Substitutions in a nanobody against a TIGR01244 family protein

The target, a TIGR01244 family protein from Hyphomicrobiales: MDIKQIDDCFSTTGQIRPEQVEALAAEGYRLIVCNRPDGEDAGQPAFAEIAEAASKAGISAVHIPMTGAPTGAQVDALRNAMAGVDGKILGYCRSGARSQKIHAALND

The starting nanobody (VHH): EVQLVESGGGLVQAGGSLRLFCAASGFTFDDLVAAWLRQAPGKRREWVALINKDGGTRYADSVKDRFTISRDNAKNTVSLQMNSLKPEDTAIYFCARQGVYFGRLWGQGTQVTVSS

Folding the sequences together gives this model.
């Protein structure tokens, strides 16, 4: 799992699997942000599967699907999700690139 | 050591105004994004307003056009002017910053109570 740390609390990665969520929680992640729409690739775990695994691990997950540049509403949703979290945050999509873009937009 | 101290909260009637202040030590606001968050009883914490290092501002829809965030670099403070207050604005208000430092940085908060 190639996790890229962006700042003190926010990291990005490519597609994760439900089986990985418990280990992420053990590493201090408290929020998983999915920036990938369901159904982009065959065999892609649905966000609901990731959210269920997160619930079982005692951490939060939010779906903010993006197909291009982040909208103001999507950035506001990320701000709200992060505001309630004391811990590390992992954003993911196919490669992590969309998650990096929405994080960069937090300062707009 | 980095500290944030919020002040200016209190009890006010609906329709009234308050100004909150956030004083920083151990860093300067003029290089960082600063924000106000709030947490009402029994609710999760939410963002309210932010001011970026270039002076641009953003507001949650629930407070847009009623609240104004500003920065005073000479005093190293950030403030939140709250006008047309509503009972739903009742919360503990926290000053926060975003950046590369570990952990969240906000103080003890200041209580705002808006009576009908």

The site comprised the target's helical residues from D76 to A83 and around N107, together with the loop aspartates D8 and D86. The nanobody met it with both framework and CDRs. In the framework, R44 and R45 hydrogen-bonded to the backbone of target A81 and A83, respectively, R45 formed a salt bridge with target D86, and W47 lay against target R79 and N80. Among the CDRs, V33 met target N107, L50 met target R79, R58 paired with target D76, and Y101 rested on target D8.

Numbering is sequential along each chain and follows no antibody scheme. All structures and effects on binding were computed, not measured, with outcomes taken from a score of the predicted interface. Each mutant was made from the baseline, the best design up to that point, and compared with it.

1. K53L in CDR2 with R104M in CDR3 was far inferior by the score. K53 had made no consistent contact with the target, R104 had only grazed target D86, and the mutant could not be placed reliably. Both substitutions removed a positive charge, which may have mattered at a site with several aspartates, but this mutant could not separate their effects.

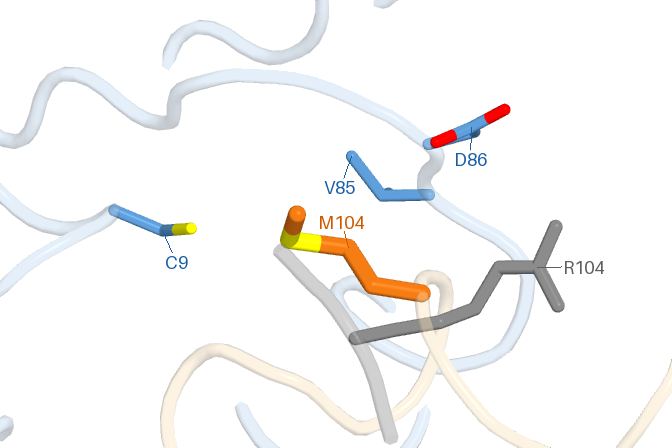
R104M with target C9, V85 and D86, showing the old side chain in gray, the new one in orange and target residues in blue. Here and below, any dashes link polar atoms that lie close in one sampled model; only those that persist from model to model count as bonds in the text.

2. Y101F in CDR3 scored about level with the baseline and was not kept. The tyrosine had rested on target D8, whereas the phenylalanine lay against target M82. Without its hydroxyl, the ring had exchanged a polar neighbor for a hydrophobic one, apparently an even trade.

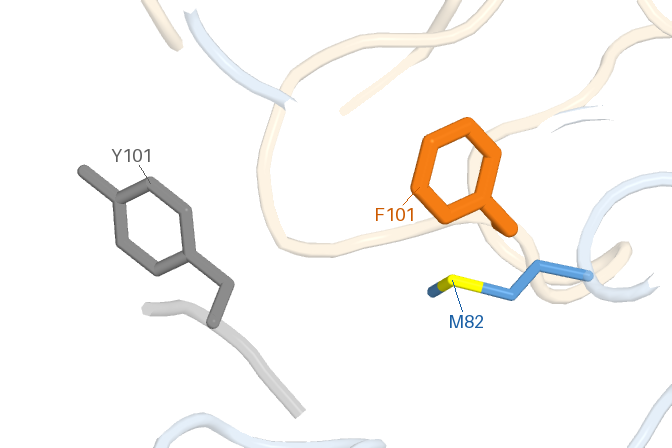
Y101F with target M82, the old binder laid onto the new pose.

3. R104H, alone in CDR3, was inferior by the score. The arginine's marginal contact with target D86 gave way to a complex too uncertain to interpret. So light a contact hardly explained the loss, although histidine is mostly neutral, and a longer-range attraction between arginine and aspartate may have been removed.

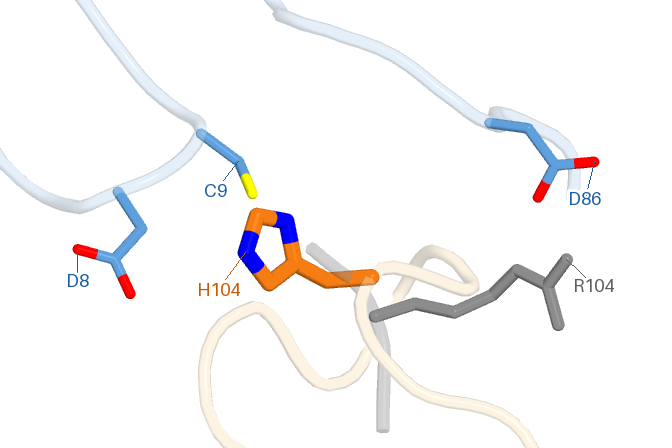
R104H with target D8, C9 and D86.

4. N52M in CDR2 gave an inferior mutant by the score. The asparagine had just reached target N107 and D108, and no dependable pose emerged with methionine. A long, nonpolar side chain was plausibly a poor match for those polar neighbors. The starting design remained the baseline.

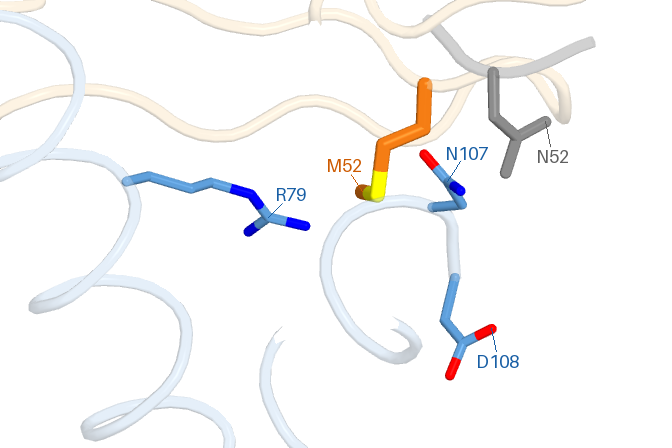
N52M with target R79, N107 and D108.

5. L50N in CDR2 was far superior by the score and became the baseline. The asparagine lay against target R79, as the leucine had, but new contacts appeared around it. W47 gained a backbone hydrogen bond with target N80, N52 settled against target D108, and R58 against target G72. A compact amide probably suited the charged arginine better than a hydrocarbon did, allowing the surrounding surface to seat more closely.

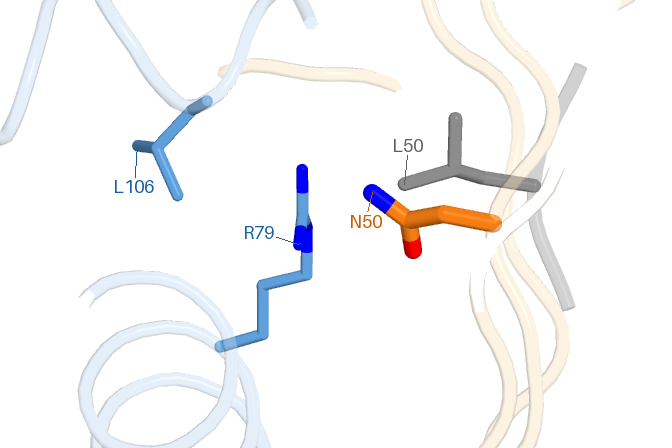
L50N with target R79 and L106.

6. Combining V33F in CDR1 with N50L in CDR2 produced a mutant far inferior by the score. V33 had contacted target N107 and N50 target R79, but their replacements could not be located with confidence. Since N50L simply undid the previous gain, it was enough to account for a large loss, and the contribution of the bulky phenylalanine remained unknown.

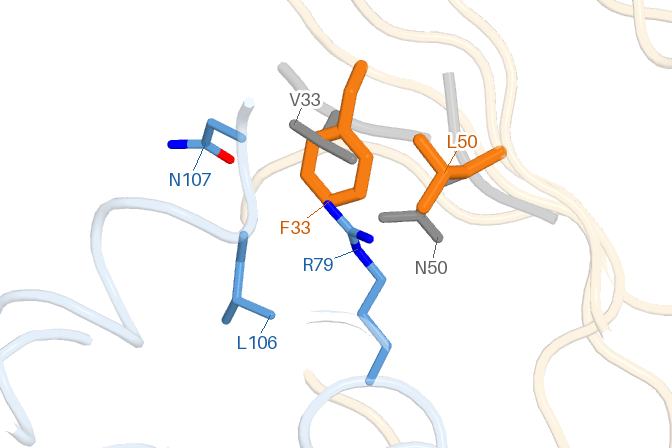
V33F and N50L with target R79, L106 and N107.

7. By the score, R58Y in CDR2 was far inferior. The arginine had formed a salt bridge with target D76 while lying against target G72 and R79, and the tyrosine mutant had no trustworthy pose. Tyrosine removed a positive charge from beside target R79, but the salt bridge appeared to be worth much more than any relief from that repulsion.

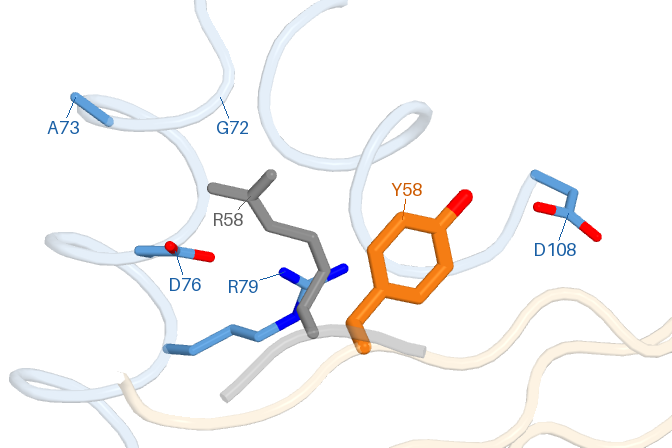
R58Y with target G72, A73, D76, R79 and D108.

8. R58E, a charge reversal at the same position, also proved far inferior by the score. In principle, glutamate could have paired with target R79, but it would also have faced target D76, the arginine's former partner, with a like charge. No reliable arrangement was predicted. Together with the tyrosine result, this suggested that pairing with the aspartate was the main job of position 58.

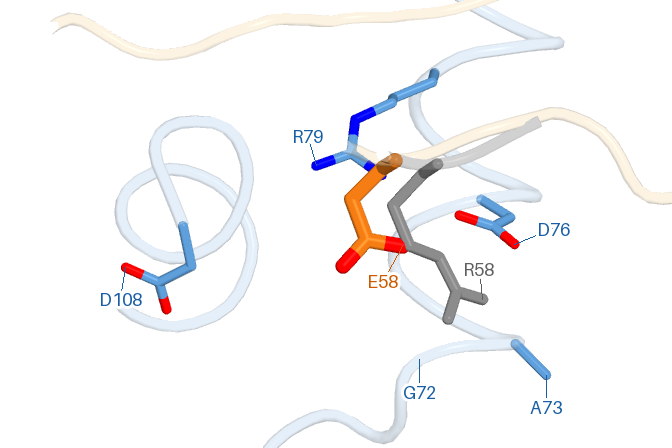
R58E with target G72, A73, D76, R79 and D108.

9. V100I in CDR3 left the score essentially unchanged, and valine stayed. The valine had been in contact with target M82, while the isoleucine only brushed target C9. Both side chains are branched and hydrophobic, and the extra carbon apparently found nothing useful to fill.

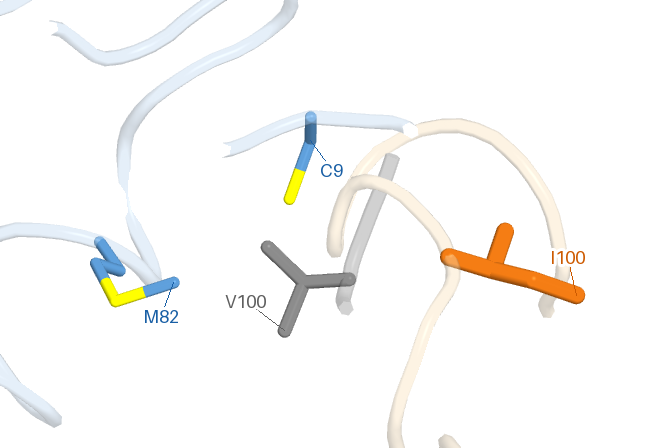
V100I with target C9 and M82.

10. The CDR3 pair Y101R and F102L was superior by the score, and both joined N50 in the baseline. Y101 had lain against target C9 in the preceding baseline, whereas R101 just reached target D8. F102 had grazed that aspartate, and L102 had no consistent partner. Elsewhere, binder Q98 came to rest on target L106, and R44 lost a hydrogen bond to the backbone of target N80. A positive charge near the aspartate may have helped, but the direct contacts were too slight to credit either substitution from this mutant alone.

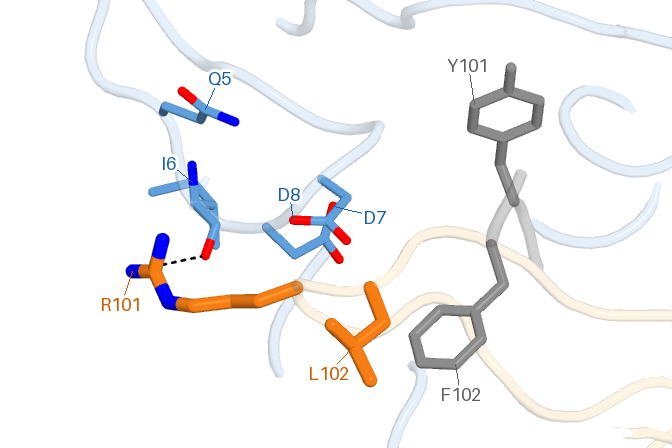
Y101R and F102L with target Q5, I6, D7 and D8, the old binder laid onto the new pose.

11. N50D with R58N, both in CDR2, was inferior by the score. D50 turned simple contact with target R79 into a salt bridge. N58 lay against the same arginine and hydrogen-bonded to the backbone of target D108, giving up R58's salt bridge with target D76 and its hydrogen bond to the backbone of target G72. Binder W47 also lost its packing against target N80, and Q98 its contacts with target L106 and N107. The new ion pair apparently could not repay these losses, though D50 was not assessed alone.

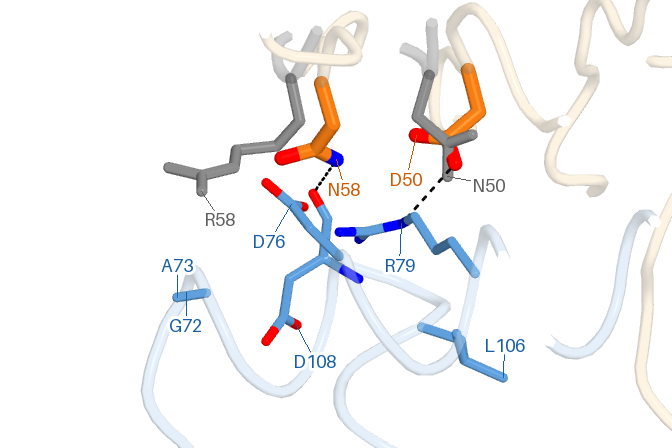
N50D and R58N with target G72, A73, D76, R79, L106 and D108.

12. With N52D in CDR2, the mutant was inferior to the baseline by the score. The aspartate sat against target D108 just as the asparagine had, so nearly the same shape now brought two negative charges together, a likely source of the penalty. Binder R44 regained its hydrogen bond to the backbone of target N80, while Q98 lost its bond to target N107.

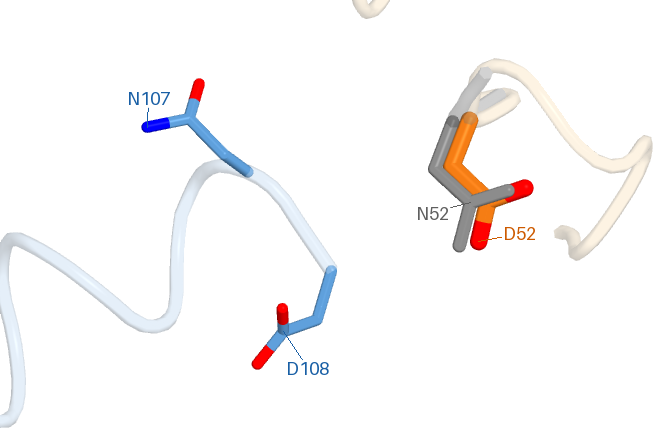
N52D with target N107 and D108.

13. Y59F in CDR2 with G99E in CDR3 was comparable to the baseline by the score, and neither was carried forward. Either ring at position 59 only skimmed target D76. G99 had lacked a steady contact, whereas E99 hydrogen-bonded to target N107, and binder V100 now met target H103. Binder Q98, however, lost its hold on target L106 and N107, so one set of CDR3 contacts seemed merely to replace another.

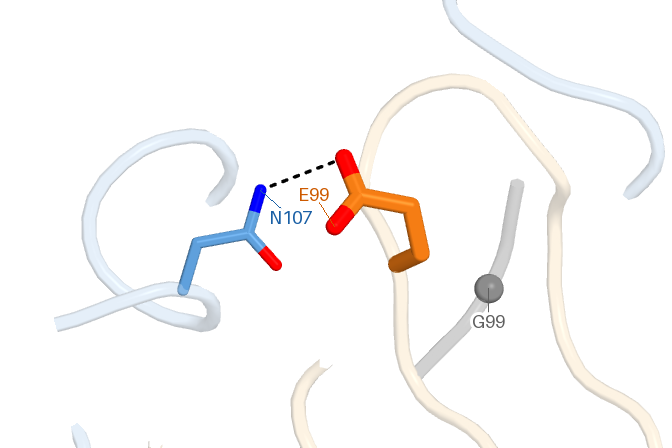
G99E with target N107, the old binder laid onto the new pose.

14. V33M in CDR1 came out inferior by the score. Valine had contacted target N107, and the longer methionine reached target L106 as well. Binder Q98 lost its contacts with those same residues, including the hydrogen bond. The methionine may therefore have gained its extra surface by displacing a better-suited neighbor.

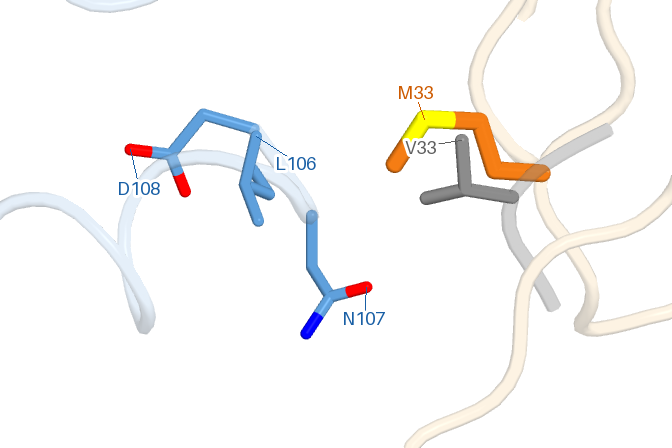
V33M with target L106, N107 and D108.

15. L102F, a reversion in CDR3, made little difference to the score, so leucine stayed. The phenylalanine again grazed target D8, where leucine had no regular contact, and binder Q98 lost its hydrogen bond to target N107. Because this mutant retained R101, it pointed to Y101R as the more likely source of the gain in mutant 10.

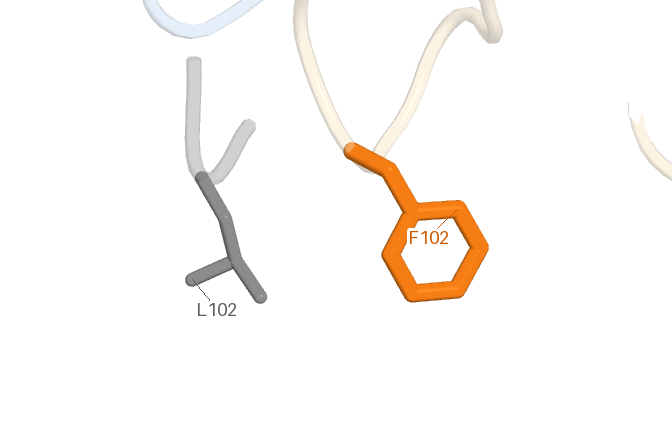
L102F, with the old binder laid onto the new pose.

16. V100G with R104G, both in CDR3, was inferior by the score. V100 had lightly touched target D8, and R104 target D86 and G87. Neither glycine kept a steady contact, and binder Q98 no longer rested on target L106. A more flexible loop, the lost charge, or both could have been responsible.

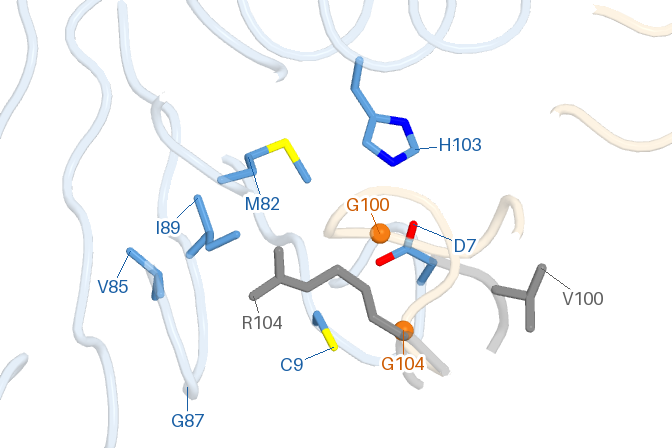
V100G and R104G with target D7, C9, M82, V85, G87, I89 and H103.

The best design overall was mutant 10, carrying L50N, Y101R and F102L. It was far superior to the starting nanobody by the score, and its interface was predicted with confidence.

Its sequence: EVQLVESGGGLVQAGGSLRLFCAASGFTFDDLVAAWLRQAPGKRREWVANINKDGGTRYADSVKDRFTISRDNAKNTVSLQMNSLKPEDTAIYFCARQGVRLGRLWGQGTQVTVSS

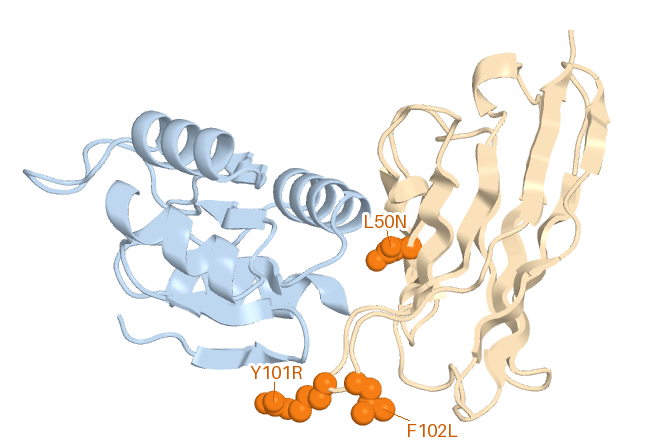
The whole final complex, with the target in pale blue, the binder in pale orange and side chains that differ from the start as orange spheres.

Against this target, the predictions favored an interface carried largely by the framework and CDR2. Binder L37 lay against target A83, R44 and R45 hydrogen-bonded to the target backbone at A81, A83 and G84, R45 paired with target D86, and W47 covered target D76, R79 and N80. These framework positions were never varied, so their importance was inferred from contacts alone. In CDR2, the preference was for small, neutral amides at 50 and 52, facing target R79 and D108, and for arginine at 58 to pair with target D76.

Around that core, the predictions favored a compact valine at 33, leaving room for binder Q98 at target L106 and N107, and arginines at 104 and probably 101, near the acidic loops. Conservative hydrophobic exchanges at 100 and 102 mattered little. The changes to avoid were leucine at 50, methionine or a negative charge at 52, loss of the arginine at 58 or 104, and extra bulk at 33. A new contact did not by itself improve predicted binding when established ones were lost along with it.